Side-chain replacements in a minibinder against a bacterial Cu-Zn superoxide dismutase

The surface that the binder covers on the Cu-Zn superoxide dismutase of Betaproteobacteria consists almost entirely of loops, which present exposed backbone, a small nonpolar patch and several charged side chains. All structures and binding effects described here are predicted rather than measured.

Target sequence: MHKKTLPTLFLLGLLSACASTPPAPLRAVAEIRPTASAAAAGLAPMGAVSFVEIPGGKVHVDARVSGLKPNAEHGFHVHDVADCSGDGTKTAGHLNPDQHPHGHPGTEMRHAGAMFNLKTDASGVGVLSQDVDTITLTPGKYGIVGKPVIVHRDADDYHSQPLGNAGPRIGCGIITAG

Starting sequence of the 65-residue minibinder: MKKEYEKYAKEFKEFLKSDPEYMEWYEKLKKKYPNKTDDEIYLIVYKQNRPAFFRWLAEVRAANQ

In silico complex, binder last:
């Protein structure tokens, strides 16, 4: 007596996955060349720094710079003014739009342009790979395109004001899109 | 450290001129501590920057023979 006839409902799922390529991440580069301060230090820094926007509001930074002190550390920062001429002092201070004190790159109270030191091998080549969350490749007060990257003669101690005792600016390159 | 600073005060003030950032920092500290004397502010900057100062001083002396 109970015959259940269920009509077969054919549900055609229309899934149109528009396969779109995500936009290529923004990229920038800086070519590091010696300043006048490099010769006084007996050094000749030369190399490249690349920047890539990555997920999470970060910029991935890769650096390779030769002509540095062997087996040492060199301060490495984004500065504020695009003028690598002379001894590099025209680049002004570290990029610091929030007016924070100088500090360790892993801490909240630091300059936006703060990065870890370049650590050099026995041949005086510094290689660095790091993610930085205080800078952008888009225009704005944290935008680094058009700003200089600076290599210092000495290590940044990550705490001393205003420049971490990193000494003269021996390498400089202007960050350009691409 | 005060007696050491007083020994080098002339050279240290020249060191602060070697990079505009040092004088900018000095001026920020003056604003932050309006009741400190100029020498008290110079001493703060001296304590913060002794390693860089002595490296600079050695370079200046080597360049001058």
């Amino acid at each position: 007596m109970h015959k259940k006839t269920l009509p077969t409902l054919f549900l055609l799922g229309l899934l149109s996955a528009c396969a779109s390529t995500p936009p290529a991440p923004l990229r920038a580069v800086a070519e590091i060349r010696p300043t006048a301060s490099a010769a006084a230090a007996g050094l000749a820094p030369m190399g490249a720094v690349s920047f890539v926007e990555i997920p999470g509001g970060k910029v991935h930074v890769d650096a390779r710079v030769s002509g540095l002190k062997p087996n040492a550390e060199h301060g490495f920062h984004v500065h504020d003014v695009a003028d690598c001429s002379g001894d590099g002092t025209k680049t002004a201070g570290h990029l610091n739009p929030d007016q924070h004190p100088h500090g360790h790159p892993g801490t909240e109270m630091r300059h936006a342009g703060a990065m870890f030191n370049l650590k050099t091998d026995a041949s005086g080549v510094g290689v660095l790979s790091q993610d930085v969350d205080t800078i952008t490749l888009t225009p704005g007060k944290y935008g680094i395109v058009g700003k200089p990257v600076i290599v210092h003669r000495d290590a940044d101690d990550y705490h001393s004001q205003p420049l971490g005792n990193a000494g003269p600016r021996i390498g400089c390159g202007i960050i350009t899109a691409g | 450290m005060k007696k050491e600073y007083e020994k080098y005060a002339k050279e240290f003030k020249e060191f602060l001129k070697s990079d505009p950032e040092y004088m900018e920092w000095y001026e920020k500290l003056k604003k932050k501590y309006p009741n400190k004397t100029d020498d008290e502010i110079y001493l703060i900057v001296y304590k913060q920057n002794r390693p860089a100062f002595f490296r600079w001083l050695a370079e200046v002396r080597a360049a001058n023979q």

In the starting model, binder D19, in a loop, pairs with target R169. From helix 2, binder E21, Y22 and W25 together cover target A92, G93 and Q161 to L163. From helix 3, binder Q48, N49, P51 and A52 gather around target Q161 and N165, while binder R55 and E59 pair with target D154 and R153, respectively. Each variant is made from the best design so far, called the parent, and compared with it.

After A52S/R55Y, both in helix 3, the predicted affinity for the target is far lower. In the parent, A52 rests against target N165 and hydrogen-bonds to it through the binder backbone, while R55 forms its salt bridge and bonds to the N165 backbone. The variant cannot be placed reliably on the target. Loss of the arginine's charge is a plausible cause, although the serine may contribute.

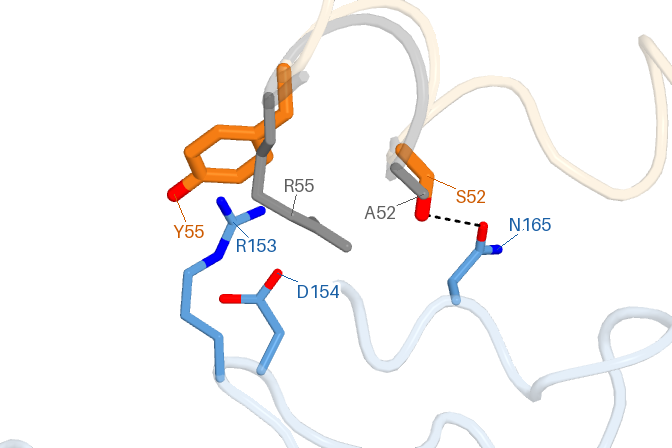
Binder A52S/R55Y near target R153, D154 and N165, with old side chains in gray, new ones in orange and target residues in blue. Dashes in these pictures mark polar contacts in a single prediction; the description keeps to bonds found in a majority of the models.

Relative to the parent, E21Y/W25N in helix 2 makes the modelled interaction much weaker. Binder E21 lies against target A92, G93 and L163 and hydrogen-bonds to the G93 backbone, and binder W25 covers target Q161 and P162. No dependable binding mode remains, perhaps because asparagine cannot supply the broad face that an aromatic ring offers a proline.

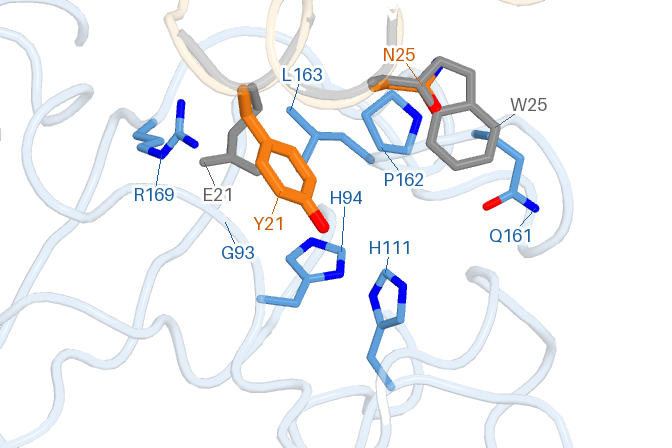
Binder E21Y/W25N with surrounding target residues, including G93, Q161, P162 and L163.

The computed effect of E21N/W25N on target engagement is a large reduction, again without a well-defined complex. A small polar residue at binder position 21 thus fails to rescue the pair. Suspicion falls on the shared W25N, although neither variant isolates it.

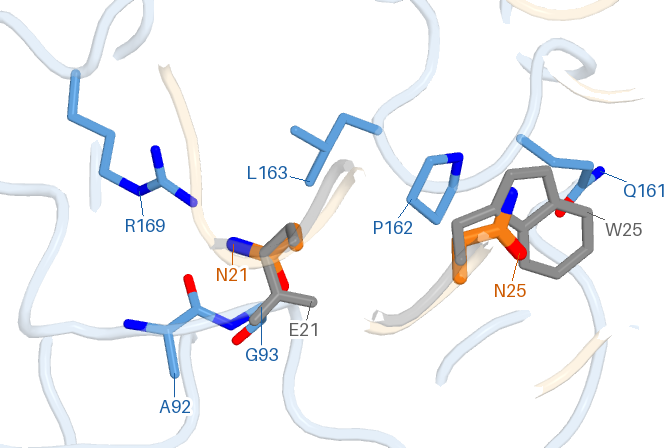
Binder E21N/W25N beside target A92, G93, Q161, P162, L163 and R169.

After W25Y/E59D, the predicted affinity is higher, and this variant becomes the parent. Tyrosine keeps an aromatic ring against target Q161 and P162, and the shorter aspartate in helix 3 retains the salt bridge with target R153. Binder Q48 also gains a hydrogen bond to the target Q161 backbone. The smaller side chains may let the binder settle more closely, but neither can be credited separately.

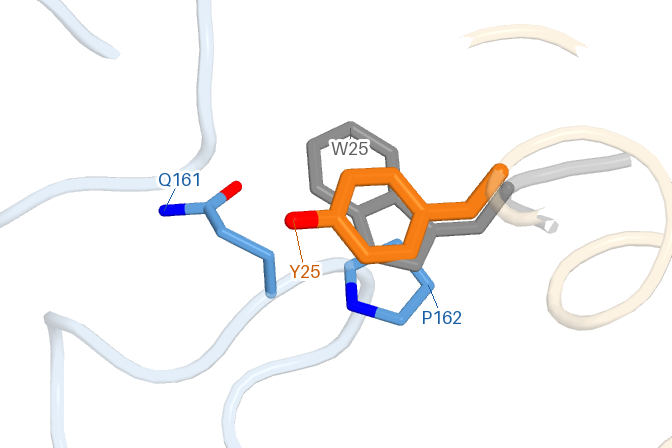
Binder W25Y beside target Q161 and P162.

Y26F in helix 2 makes the modelled interaction neither stronger nor weaker, and the parent is kept. Neither ring has a persistent contact with the target. Binder Y22 loses its contact with target L163, at no evident cost.

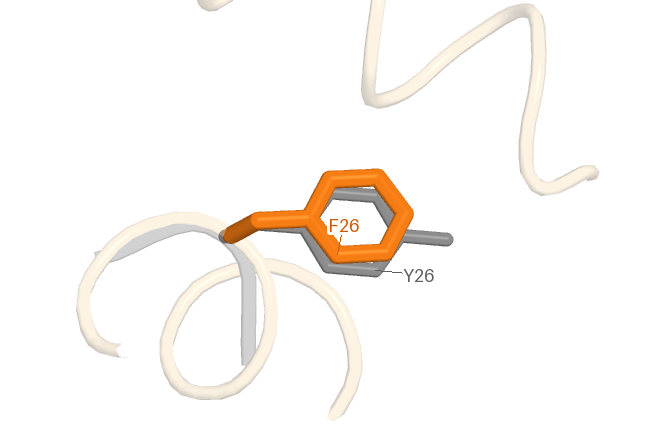
Binder Y26F, with no target residue close enough to be drawn.

With R55Y alone, predicted engagement is greatly reduced, and the binder has no reliable position on the target. Tyrosine cannot reproduce the arginine's salt bridge with target D154, and its rigid ring may fit poorly where a flexible chain lay. This replacement could by itself account for the result of A52S/R55Y.

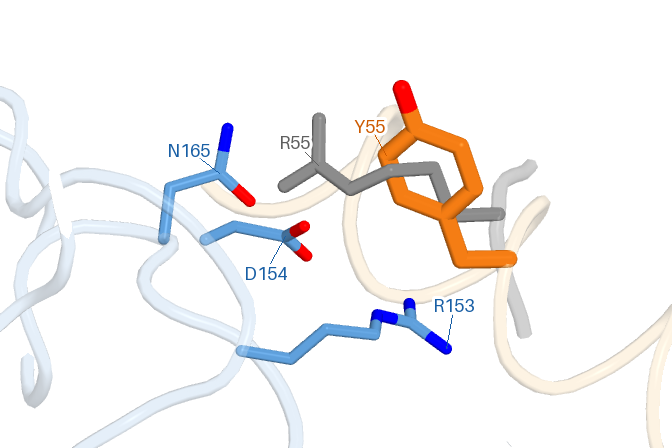
Binder R55Y beside target R153, D154 and N165.

After R61E in helix 3, the expected affinity is about the same, and the replacement is not retained. Neither side chain holds a contact with the target, so the charge reversal falls outside the interface. Binder P20 gains a contact with target T89, without apparent benefit.

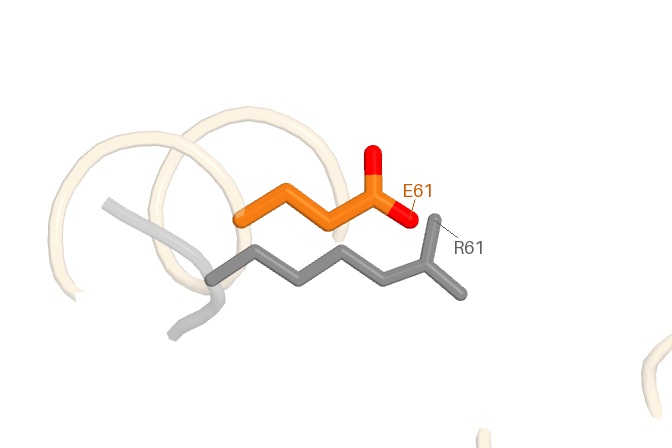
Binder R61E, with no target residue within drawing distance.

Relative to the parent, N49W/R55Y makes the predicted interaction much weaker. Binder N49, in helix 3, ordinarily hydrogen-bonds to the target Q161 backbone, but the variant yields no trustworthy complex in which to examine the tryptophan. Because R55Y is so damaging alone, little can be learned about position 49.

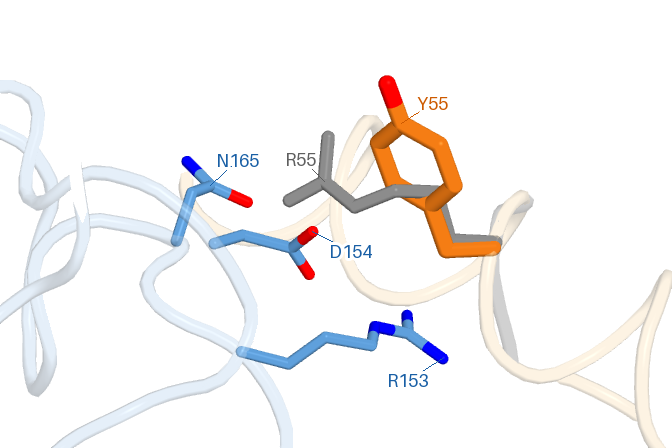
Binder R55Y, with the variant laid onto the parent's pose, near target R153, D154 and N165.

With Q48E in helix 3, computed engagement is comparable to that of the parent, which stays in place. Glutamate still lies against target Q161, and its backbone keeps the parent's hydrogen bonds to target S160 and N165. The bond to the Q161 backbone disappears, consistent with removal of the amide donor, and so appears dispensable.

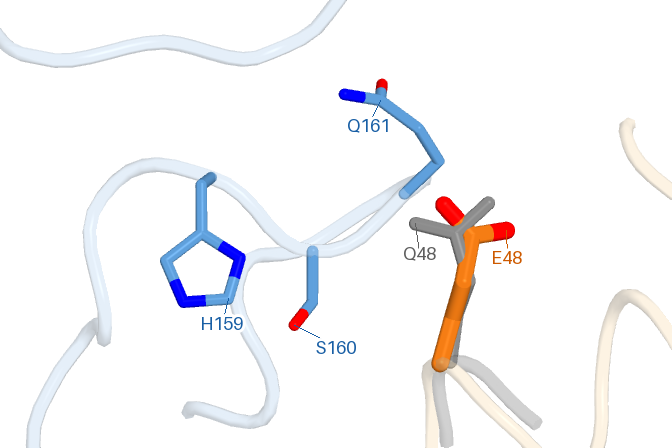
Binder Q48E beside target H159, S160 and Q161.

After E21W, the predicted affinity is far lower. Tryptophan retains the contacts with target A92, G93 and L163 and reaches P162 as well, but loses the hydrogen bond to the G93 backbone. Touching more of the target does not ensure a better fit, and the bulky ring may crowd these loops.

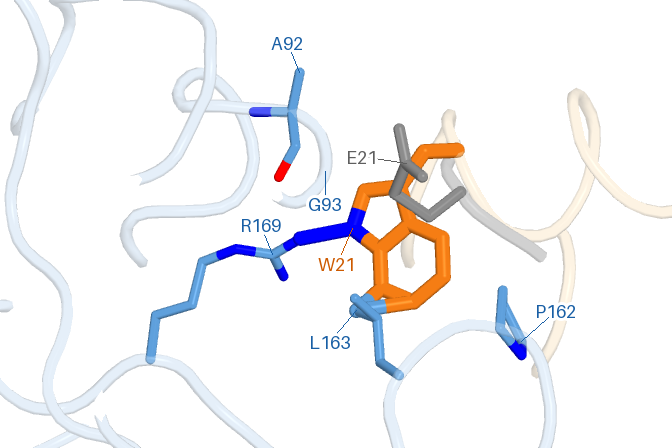
Binder E21W among target A92, G93, P162, L163 and R169.

E21R/Q48G makes the modelled interaction much weaker than the parent's, leaving the binder's placement uncertain. Arginine brings a long, positive side chain near target R169, while glycine removes the side chain that meets target Q161 and may loosen helix 3. Either change, or both, could be responsible.

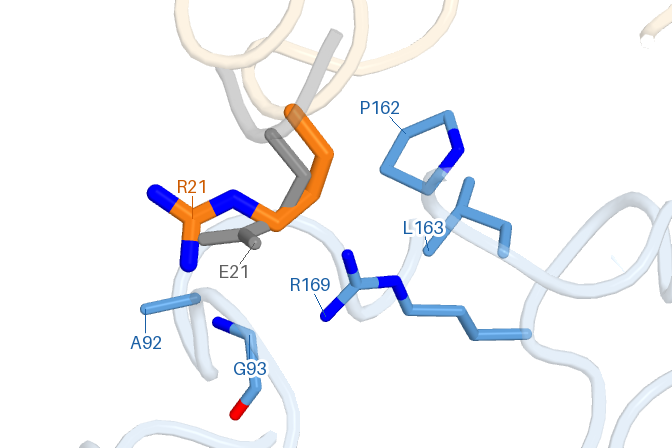
Binder E21R among target A92, G93, P162, L163 and R169.

The predicted effect of E21A/P51V on engagement is an improvement, and both replacements are carried forward. Alanine touches only target L163, giving up A92 and G93, while valine takes over the proline's contact with target N165. Binder P20 now meets target T89, and binder R55 loses its hydrogen bond to the N165 backbone. Alanine may relieve crowding, and valine may suit helix 3 better than proline, but their contributions cannot be separated. Since the G93 hydrogen bond is lost here too, bulk becomes the likelier explanation for E21W.

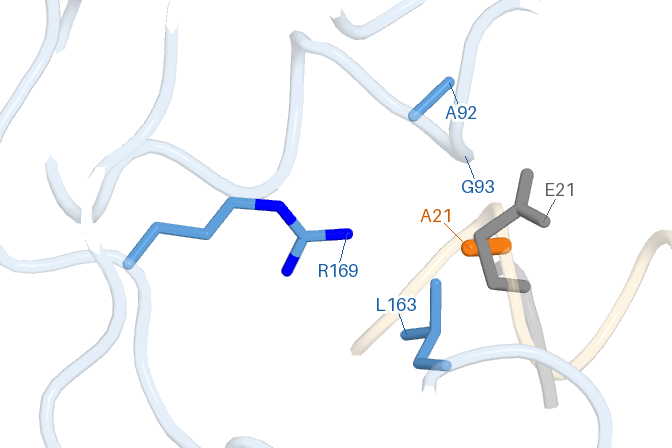
Binder E21A near target A92, G93, L163 and R169.

After S18E/Y25L, the computed affinity is lower, and the parent stands. Binder position 18, in helix 1, only grazes target T89 with either side chain. Leucine still meets target Q161 and P162, and binder P20 gains a contact with target A92, so the contacts do not explain the decline. A flat ring may match the target proline better than a branched chain does, though S18E cannot be excluded.

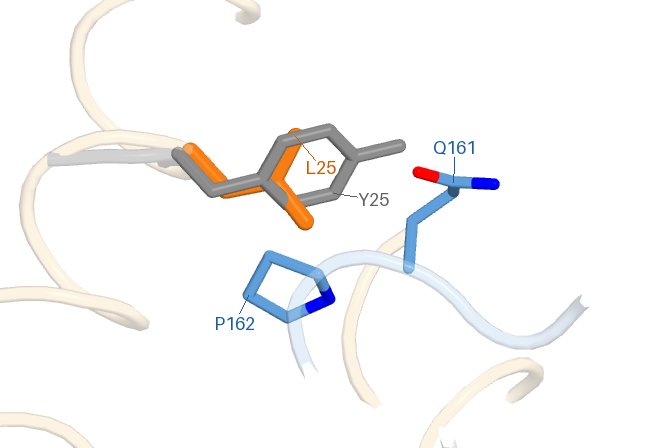
Binder Y25L beside target Q161 and P162.

Relative to the present parent, which carries A21 and V51, R61E makes the predicted interaction stronger, and it is adopted. Position 61 still has no lasting contact with the target, so the contacts offer no reason why a previously neutral replacement now helps. An effect on overall charge or helix stability that depends on the background is possible.

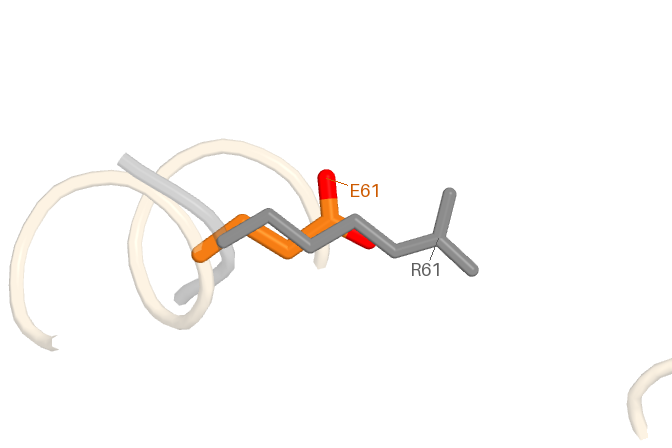
Binder R61E, with no target residue near enough to appear.

With D19S, modelled engagement is greatly reduced, and the replacement is discarded. In the parent, this loop aspartate rests against target T89 and forms a salt bridge with target R169. With the neutral serine no credible complex emerges, which suggests that the charge pair helps to anchor the binder.

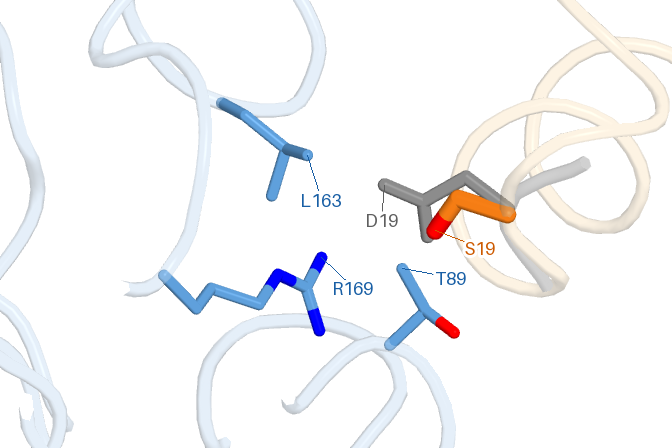
Binder D19S near target T89, L163 and R169.

The best design overall carries E21A/W25Y/P51V/E59D/R61E. It is predicted to bind far better than the starting design, and its interface is modelled with confidence.

Final sequence: MKKEYEKYAKEFKEFLKSDPAYMEYYEKLKKKYPNKTDDEIYLIVYKQNRVAFFRWLADVEAANQ

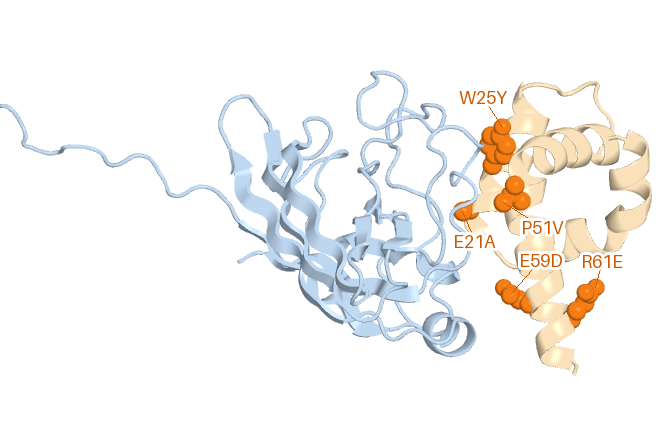
The whole final complex, with the target in pale blue, the binder in pale orange and the side chains that differ from the start as orange spheres.

For this target, the predictions favor a binder that combines matched charges with compact packing. The clearest preferences are for aspartate at binder position 19, facing target R169, and arginine at 55, facing target D154, accompanied by an acidic residue at 59 for target R153. Against target Q161 to L163, the favored arrangement is a small side chain at binder position 21 beside aromatic rings at 22 and 25, although 22 is never varied and 25 changes only in pairs. Around target S160, Q161 and N165, binder Q48, N49, V51 and A52 supply packing and hydrogen bonds involving backbone, with glutamate tolerated at 48. Away from the interface, glutamate at binder position 61 is favored in the final background.

The predictions argue against serine at binder position 19, tyrosine at 55 and a side chain as bulky as tryptophan at 21. With less certainty, because the evidence comes from paired replacements, they also disfavor a nonaromatic residue at 25, arginine at 21 and glycine at 48.